# An antibody Fv against a putative pterin-4-alpha-carbinolamine dehydratase

The surface this antibody covers is an exposed beta strand, the loops around it and the neighboring helical face of a putative pterin-4-alpha-carbinolamine dehydratase from Actinomycetota. It combines an aromatic patch, scattered charges and backbone groups available for hydrogen bonding. All structures and binding effects here are computed, and none has been tested at the bench.

Target sequence: MADLIDGGRLAAWTAGRAWAQREGGLEREWTFPDFAAALEFVNAVGGLAEAQGHHPDIHLHDWNRVGLRLRTHSAGGITDHDLELAERVDELQDRPDGAG

Starting Fv: VH: QVQLVESGGGVVQPGRSLRLSCAASGFTFRNYNMHWIRQSPGKGLEWVAIIMDVGAFKYYADSVKGRFTISRDNSKNTLYLQMNSLRAEDTAVYYCAKAGQTGYINTLVMDVWGQGTTVTVSS VL: DIQMTQSPSTLSTSVGDRVTITCRASQSISDELAWYQQKPGKAPKLLIYKASSLQSGVPSRFSGSGSGTEFTLTISSLQPDDFATYYCQQYYNGFTFGQGTKLEIK

Predicted starting complex, target first:
């Protein structure tokens, strides 16, 4: 069972990143040029989640916006599983995976 | 503070290629969507391409799709536009622009622009 | 494509006047509209985003309003520095600029 991240370590991790702490989770939102682009991103995140065995809340809303909320429900907060998934999403910036 | 500097413009013949660069500073480059926009007397301001902060995701105007490629190198804080098969109608001032952010949410609005680099395609 | 039509194309005004520039979208864009100011030989500068939100550092004499298909940019008391061309731009579906409104100060 993963443990909650120390608050100081979490603050250090979020510094300089676009992920924000909100109500016991990590959140980040994107706006895409259209619905098809947003759905493409949702599918890529889904692939990362399946490979890691750790799943975010994914909110495709307002047709072209995607919000991610990461937390570990069994721990009641943010764990290393959440940081690892967030980092893999950030890695999509530099190393595109194949089209799904 | 936030600064964007384009380079690589010039005069070229139709059918040739150019690569534009945009050097970024004053913000955490990898966290922001980036745009290319062009401006010409005939067409005014025209959006060209966006590359998302998630750099695998790139989108183009129909007028340049298949000919232009947007890319970014986050280790060098640099945005690129590879322009192939150039046409007379591609003649314009090309701007790079940083997309905005409200709170933790990236937006698509172009909140800071570079000063532009001129591309002239002689027919 | 969503077409953006601005009016007027050119407006001659005096310092101190209240100026209104309109922008019409060919279909609803909700509030996903930006206004830019461009001076000759310079890059555009963001003034307003999300129809009515003032960008940081922009004077409060600028304001925006509207939603759906009709939008306005208002300058409450025109200053000499406000001589420029103004563009609206939708970012709801793709990205489309209006043709511009040139504001001339007498």
């Amino acid at each position: 069972m993963a443990d909650l991240i120390d608050g100081g370590r979490l603050a250090a991790w979020t510094a300089g990143r676009a992920w924000a702490q909100r109500e016991g989770g990590l959140e980040r939102e994107w706006t895409f040029p259209d619905f098809a682009a947003a759905l493409e991103f949702v599918n890529a995140v889904g692939g990362l989640a399946e490979a890691q065995g750790h799943h975010p809340d994914i909110h495709l809303h307002d047709w072209n916006r995607v919000g991610l909320r990461l937390r570990t429900h069994s721990a009641g907060g943010i764990t290393d599983h959440d940081l690892e998934l967030a980092e893999r999403v950030d890695e999509l910036q530099d190393r595109p995976d194949g089209a799904g | 503070q936030v600064q964007l500097v384009e380079s690589g413009g010039g005069v070229v013949q139709p059918g040739r290629s150019l690569r534009l660069s945009c050097a970024a500073s004053g913000f955490t480059f990898r966290n922001y969507n980036m745009h290319w926009i062009r401006q010409s007397p005939g067409k005014g301001l025209e959006w060209v391409a966006i590359i998302m902060d998630v750099g695998a995701f790139k989108y183009y105007a129909d007028s340049v799709k298949g000919r232009f490629t947007i890319s970014r190198d986050n280790s060098k804080n640099t945005l690129y536009l590879q322009m192939n098969s150039l046409r007379a109608e591609d003649t314009a001032v090309y701007y790079c622009a940083k997309a905005g952010q409200t709170g933790y949410i990236n937006t698509l609005v172009m909140d800071v622009w570079g000063q532009g680099t001129t591309v002239t395609v002689s027919s | 494509d969503i077409q953006m039509t601005q009016s007027p194309s050119t407006l001659s005004t005096s310092v101190g006047d209240r100026v209104t520039i309109t922008c019409r979208a060919s279909q609803s864009i909700s509030d996903e509209l930006a206004w830019y100011q461009q001076k000759p030989g310079k890059a555009p500068k963001l003034l307003i985003y999300k129809a009515s939100s003032l960008q940081s550092g922009v004077p409060s004499r600028f304001s925006g309003s509207g939603s759906g298909t009709e939008f306005t940019l208002t300058i409450s008391s025109l200053q000499p520095d406000d001589f420029a061309t103004y563009y609206c731009q939708q970012y709801y579906n793709g990205f489309t600029f209006g043709q511009g409104t040139k504001l001339e100060i007498k």

Heavy- and light-chain residues carry the prefixes H: and L:, and target residues have none. Numbering is sequential along each chain and follows no antibody scheme.

At the outset, CDR-H3 runs along the strand from E27 to T31, while CDR-H2 covers W30, F32 and the helix bearing E40 and F41. The light chain meets P33, W63 and R65. Each design is compared with the baseline, the best design up to that point.

## Design 1: L:Y92F

Should the binder carry L:Y92F, its predicted affinity holds about steady. The CDR-L3 tyrosine only grazes P33, W63 and N64, whereas phenylalanine packs against W63. Elsewhere, H:N31 loses its hydrogen bond to the G16 backbone. The hydroxyl seems dispensable, but removing it brings no gain, so the baseline stays.

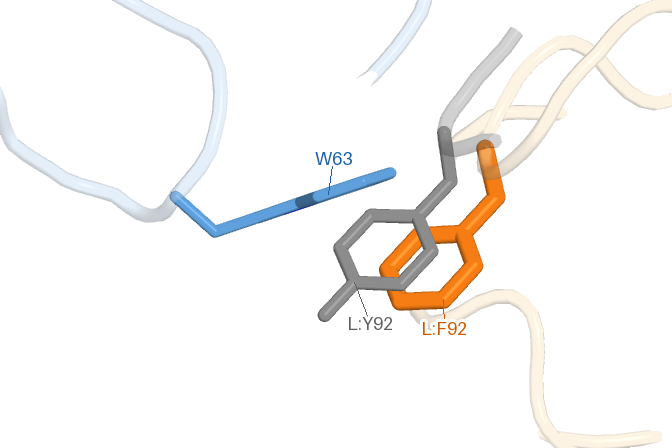
L:Y92F beside W63, with the old side chain gray, the new one orange and the target's residues blue. The close-ups each come from a single predicted structure, whose polar contacts are dashed; the text counts only contacts that most of the models share.

## Design 2: H:A56F

Under H:A56F, modeled binding is worse. This CDR-H2 alanine forms a backbone-to-backbone hydrogen bond with L92, which holds it close to the target. The variant cannot be placed reliably, so its contacts are unknown, but a phenyl ring may be too bulky for so close an approach. Alanine stays.

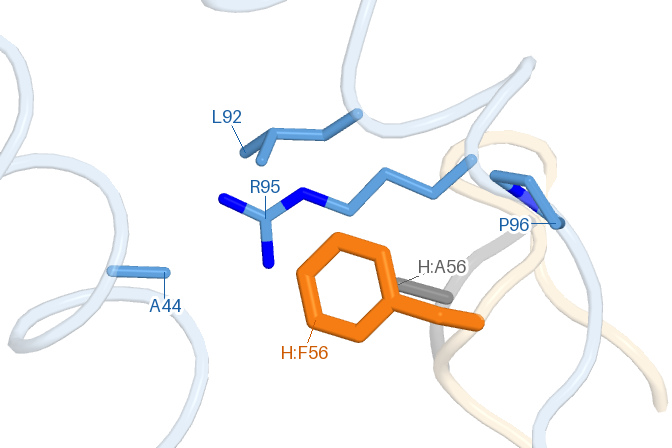
H:A56F with the target's A44, L92, R95 and P96.

## Design 3: H:I50V + H:D53Y + L:Y92L

H:I50V + H:D53Y + L:Y92L renders the binder less potent in the prediction, and it is set aside. H:I50 and L:Y92 are marginal contacts, but H:D53 forms a salt bridge with R28 and a hydrogen bond to W30. Tyrosine cannot supply that charge, making it the natural suspect, although no dependable pose emerges and the mutations are not separated.

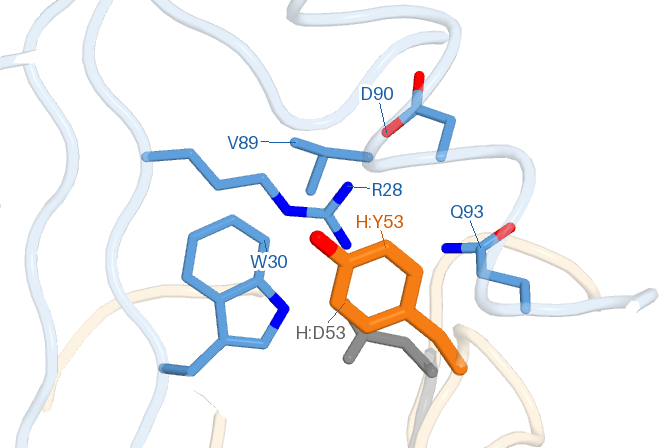
H:D53Y, laid onto the earlier design's pose, with R28, W30, V89, D90 and Q93.

## Design 4: H:F57I + H:L108I + L:F95Y

For H:F57I + H:L108I + L:F95Y, the model indicates impaired binding. In the baseline, H:F57 lies against E40 and F41, H:L108 against T31 and F32, and L:F95 against P33. These substitutions look conservative, yet beta branching and an added hydroxyl could each disturb close packing. The variant's placement is too uncertain to say which, and it is dropped.

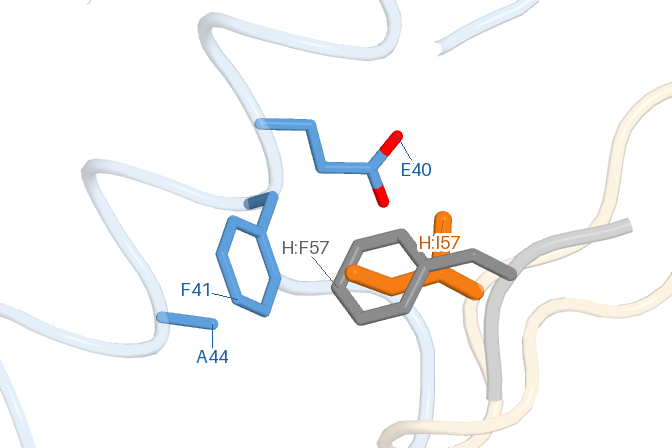
H:F57I beside the target's E40, F41 and A44.

## Design 5: H:Y59M + H:Y104S + H:L108V

H:Y59M + H:Y104S + H:L108V probably impairs binding. H:Y59 rests on P33 and A37 and hydrogen-bonds to E40. H:Y104 spreads over A20, R22, E27 and R28 and hydrogen-bonds to E27. Methionine lacks the hydroxyl, serine lacks the reach, and valine offers T31 and F32 less surface. Lost coverage is a plausible cause, though no clear pose confirms it. The baseline stands.

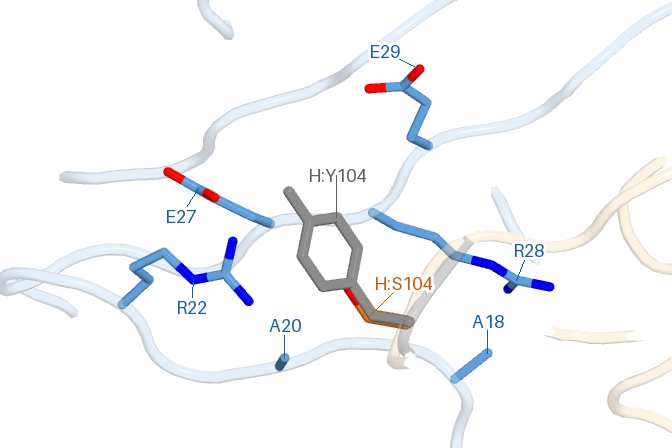
H:Y104S with the target's A18, A20, R22, E27, R28 and E29.

## Design 6: L:N93Q

With L:N93Q, affinity is expected to stay about level. Both amides pack against W63, so the extra methylene apparently fits at this edge of the site. H:R30 also picks up a hydrogen bond to the G16 backbone, without a net benefit. Asparagine is retained.

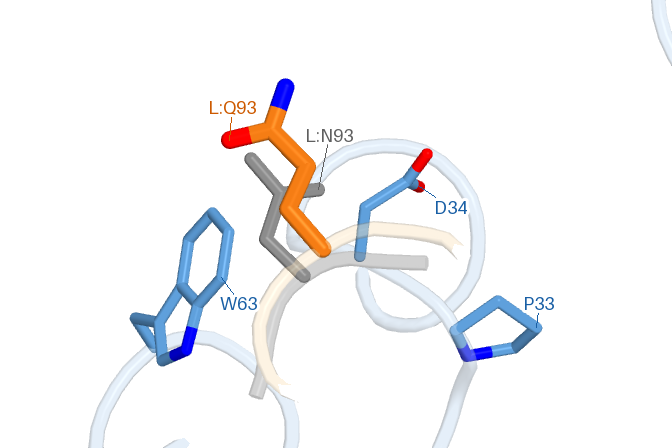
L:N93Q near the target's P33, D34 and W63.

## Design 7: H:V54T + H:Y104W + H:L108D

Under H:V54T + H:Y104W + H:L108D, computed binding is weaker, and the baseline is kept. H:V54 normally touches W30 and F41, and H:L108 touches T31 and F32, so the mutations put a hydroxyl and a charge against largely nonpolar surface. Tryptophan also removes the hydroxyl that H:Y104 offers E27. Any of these could matter, as the complex does not settle into a trustworthy arrangement.

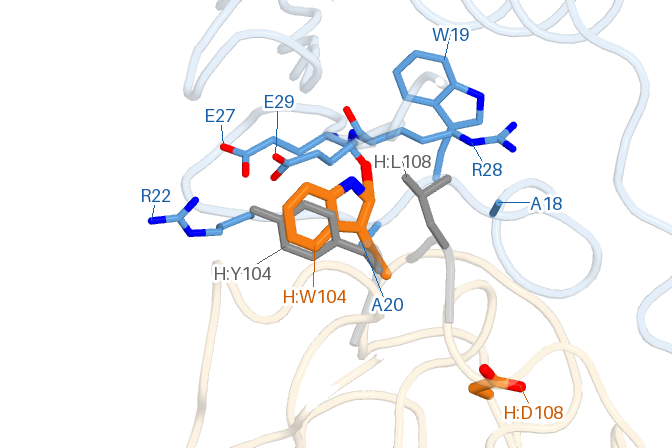
H:Y104W and H:L108D with A18, W19, A20, R22, E27, R28 and E29.

## Design 8: L:G94P

L:G94P leaves the binder less potent by prediction. The glycine makes a main-chain hydrogen bond with P33. Proline has no amide hydrogen and sharply restricts backbone angles, so it may prevent CDR-L3 from making that approach. The variant has no well-defined position on the target, and glycine stays.

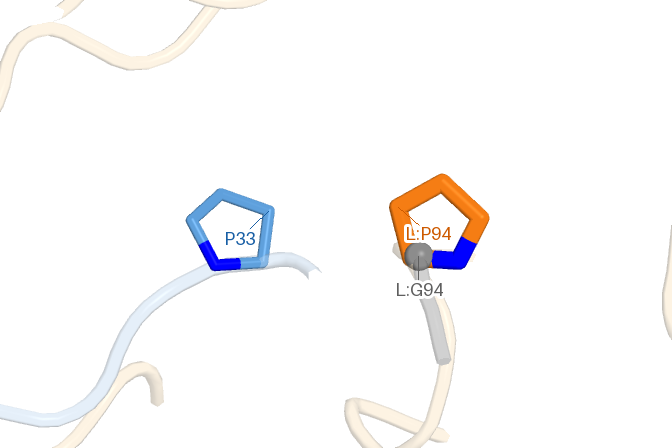
L:G94P beside the target's P33.

## Design 9: H:T107D

Model output for H:T107D points to improved binding. The CDR-H3 threonine has no persistent contact, whereas aspartate hydrogen-bonds to both the backbone and the side chain of T31. A carboxylate is a good acceptor for an amide and a hydroxyl, which may explain the gain.

The interface also shifts. H:K58 gains a salt bridge with D94, while H:Y104 loses its packing on A20 and R22, and H:I105 comes away from E29. This design becomes the baseline.

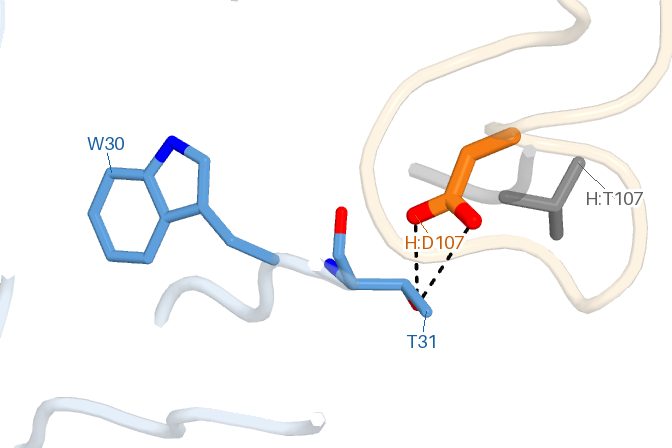
H:T107D with the target's W30 and T31.

## Design 10: H:A56T + L:N93E + L:F95W

H:A56T + L:N93E + L:F95W probably impairs binding severely. H:A56 now nestles against L92, Q93 and D94 while keeping its backbone bond, so threonine may crowd it, as phenylalanine may have done. The other mutations bring a charge to W63 and a larger ring to P33. With no credible pose, their effects cannot be untangled, and none is kept.

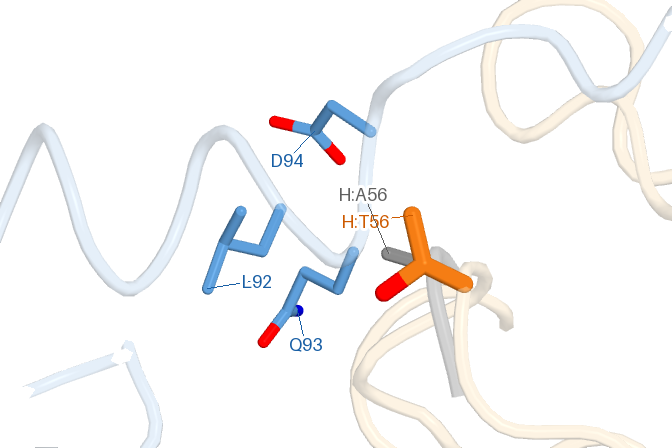
H:A56T beside the target's L92, Q93 and D94.

## Design 11: H:M52H + H:Y59M + L:Y92S

Should the binder carry H:M52H + H:Y59M + L:Y92S, its predicted affinity falls steeply. A polar, less flexible ring replaces the methionine on F32, and H:Y59 again gives up the hydroxyl that bonds to E40. L:Y92 now bonds to W63 through its backbone, which serine could in principle preserve. That directs suspicion toward CDR-H2, but the variant's contacts are unresolved. The baseline stays.

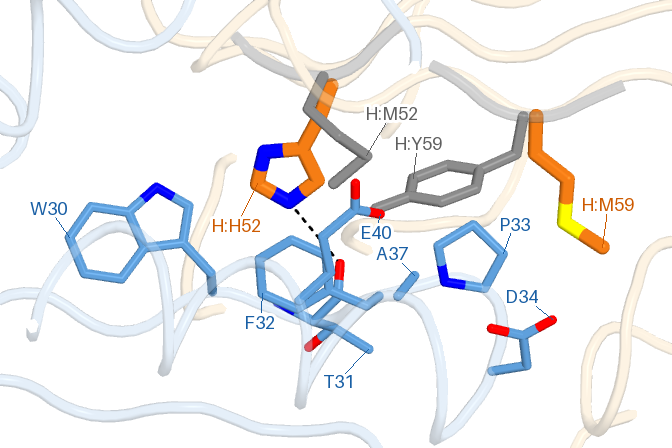
H:Y59M and H:M52H with W30, T31, F32, P33, D34, A37 and E40.

## Design 12: H:K58A + H:Y59F + L:F95W

Under H:K58A + H:Y59F + L:F95W, modeled binding is much worse, and the design is dropped. Alanine cannot form the salt bridge with D94, phenylalanine cannot hydrogen-bond to E40, and tryptophan enlarges the ring on P33. No convincing pose results. Every replacement of H:Y59 so far removes its hydroxyl, but always alongside other mutations, so that group's importance remains an inference.

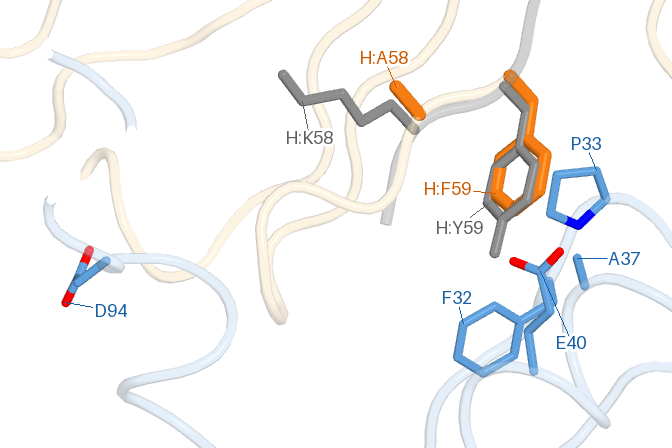
H:Y59F and H:K58A with F32, P33, A37, E40 and D94.

## Design 13: H:D53E + H:G103L + L:N93E

H:D53E + H:G103L + L:N93E is predicted to render the binder far less potent. Glutamate keeps the charge of H:D53, but its extra length may spoil the geometry with R28 and W30. Leucine adds a side chain where H:G103 pairs with the E29 backbone, and L:N93E again puts an acid by W63. The binding mode is too uncertain to assign a cause, and the baseline holds.

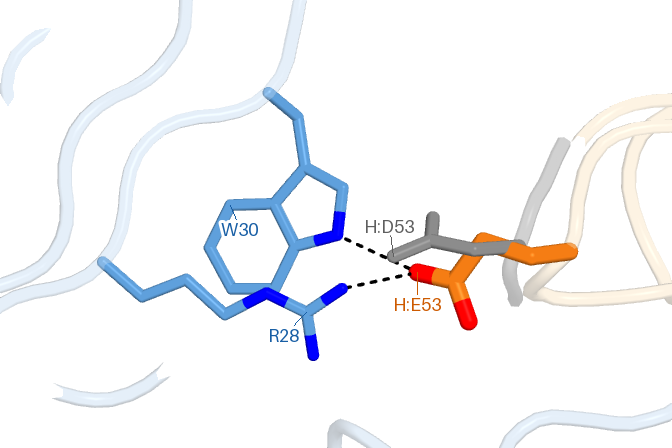
H:D53E beside the target's R28 and W30.

## Design 14: H:F57I + H:L108I + L:F95M

For H:F57I + H:L108I + L:F95M, the model gives greatly impaired binding. H:F57 now spans E40, F41, A44 and L92, H:L108 touches T31, and L:F95 covers P33. The replacements are all hydrophobic, yet no stable placement is found, suggesting that shape matters as well as hydrophobicity. The two isoleucines recur from design 4 and may explain both results. Nothing is carried forward.

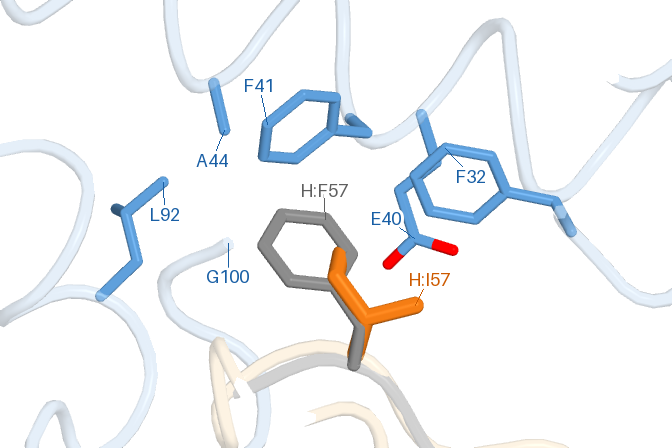
H:F57I with the target's F32, E40, F41, A44, L92 and G100.

## Design 15: L:Y92F

L:Y92F, now in the H:T107D background, probably makes little difference to binding. The tyrosine's backbone hydrogen bond to W63 gives way to packing by phenylalanine on the same residue. As in design 1, either ring seems acceptable, and tyrosine stays.

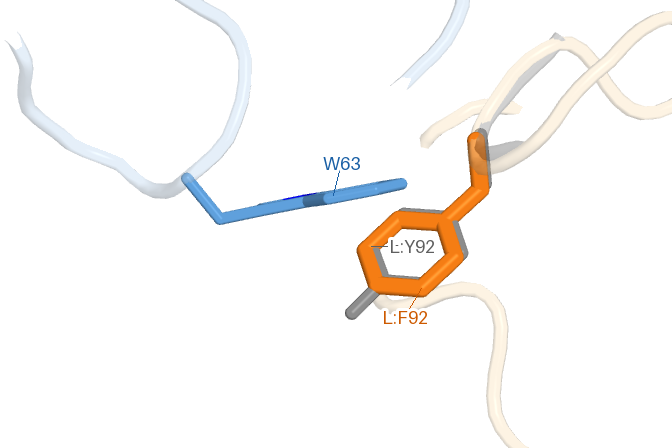
L:Y92F next to the target's W63.

## Design 16: H:G103K + H:D107S + L:E32D

With H:G103K + H:D107S + L:E32D, affinity is expected to fall. The backbone bond from H:G103 to E29 disappears, as do the bonds from H:D107 to T31, and neither replacement finds a lasting contact. L:E32 only brushes R65 in this baseline, and aspartate does the same. The loss thus seems to come from CDR-H3 loosening its hold on the strand. The baseline is retained.

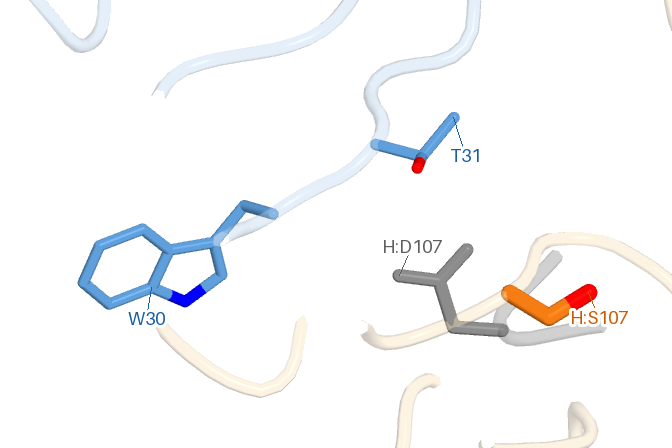
H:D107S with the target's W30 and T31.

## Design 17: H:G55R + H:G103W + H:N106S

Under H:G55R + H:G103W + H:N106S, predicted binding is much better. Tryptophan trades the glycine's backbone bond with E29 for packing on A20 and R22, where a flat indole suits a methyl group and an arginine side chain. H:N106 has no consistent contact in the baseline, but serine bonds to E29 and T31 through its main chain and to the T31 backbone through its hydroxyl. H:R55, like the glycine before it, only skims L92 and D94.

Nearby, H:Y104 returns to A20 and R22 and hydrogen-bonds to the latter, while H:D107 loses its bond to the T31 side chain. The contacts suggest that a reseated CDR-H3 drives the gain, though no mutation is tested alone. All three enter the baseline.

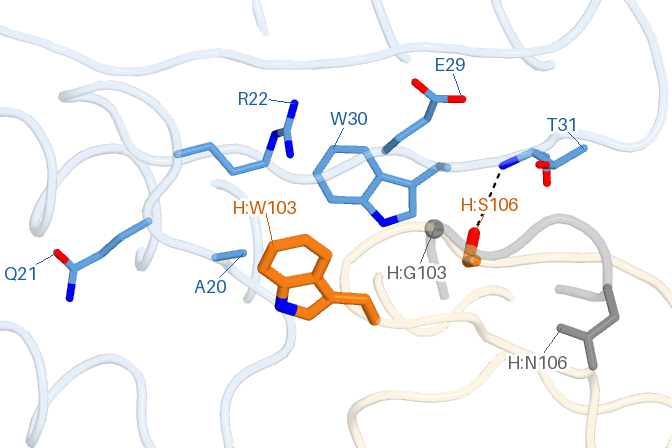
H:G103W and H:N106S, with the old binder laid onto the new pose, beside A20, Q21, R22, E29, W30 and T31.

## Design 18: H:I105L

H:I105L renders the binder much less potent in the model. Isoleucine packs on E29, and leucine touches both E29 and W30. Next door, H:S106 exchanges its hydroxyl bond to the T31 backbone for a main-chain one. These modest changes do not explain so large a drop, although beta branching may help keep the loop extended. Isoleucine stays.

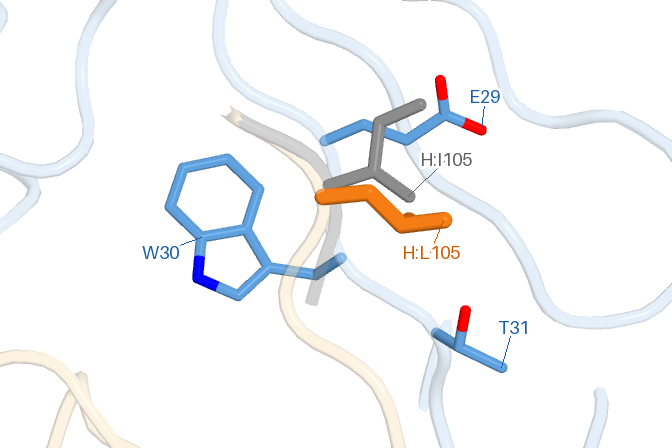
H:I105L with the target's E29, W30 and T31.

## What the target wants from a binder

The best design overall is design 17, carrying H:G55R + H:G103W + H:N106S + H:T107D. Its predicted binding is far better than that of the starting Fv, and its modeled interface is moderately confident.

Final Fv: VH: QVQLVESGGGVVQPGRSLRLSCAASGFTFRNYNMHWIRQSPGKGLEWVAIIMDVRAFKYYADSVKGRFTISRDNSKNTLYLQMNSLRAEDTAVYYCAKAGQTWYISDLVMDVWGQGTTVTVSS VL: DIQMTQSPSTLSTSVGDRVTITCRASQSISDELAWYQQKPGKAPKLLIYKASSLQSGVPSRFSGSGSGTEFTLTISSLQPDDFATYYCQQYYNGFTFGQGTKLEIK

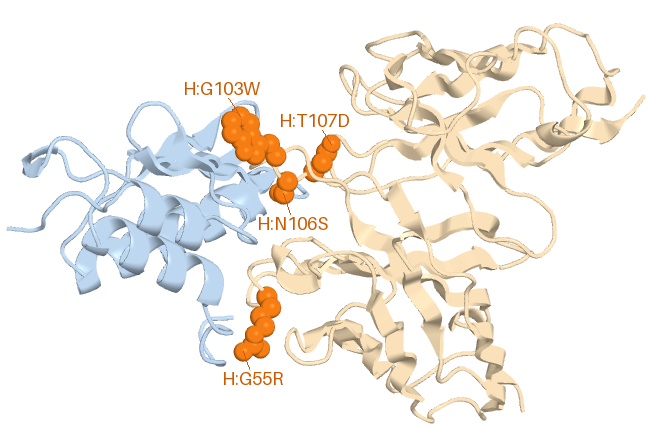
The final complex, with the target pale blue, the binder pale orange and the side chains that differ from the start as orange spheres.

The predictions favor a CDR-H3 that hydrogen-bonds along the backbone of E29 and T31 and lays aromatic rings over A20 and R22. That means H:W103 and H:Y104, followed by beta-branched H:I105 and small, polar H:S106, with H:L108 resting on T31. Aspartate at H:107 helps when introduced alone, although its contact recedes in the final pose.

In CDR-H2, they favor a short acid at H:53 for R28 and W30, nonpolar H:M52, H:V54 and H:F57 over the aromatic patch, a small H:A56 beside L92, and tyrosine at H:59 for P33 and E40. Most of these preferences rest on combined mutations and are correspondingly tentative.

On the light chain, the predictions favor L:G94 and L:F95 against P33, while L:E32 pairs with R65. The edge by W63 tolerates phenylalanine at L:92 or glutamine at L:93. The clearest things to avoid, each predicted to weaken binding on its own, are a bulky ring at H:56, proline at L:94 and leucine at H:105.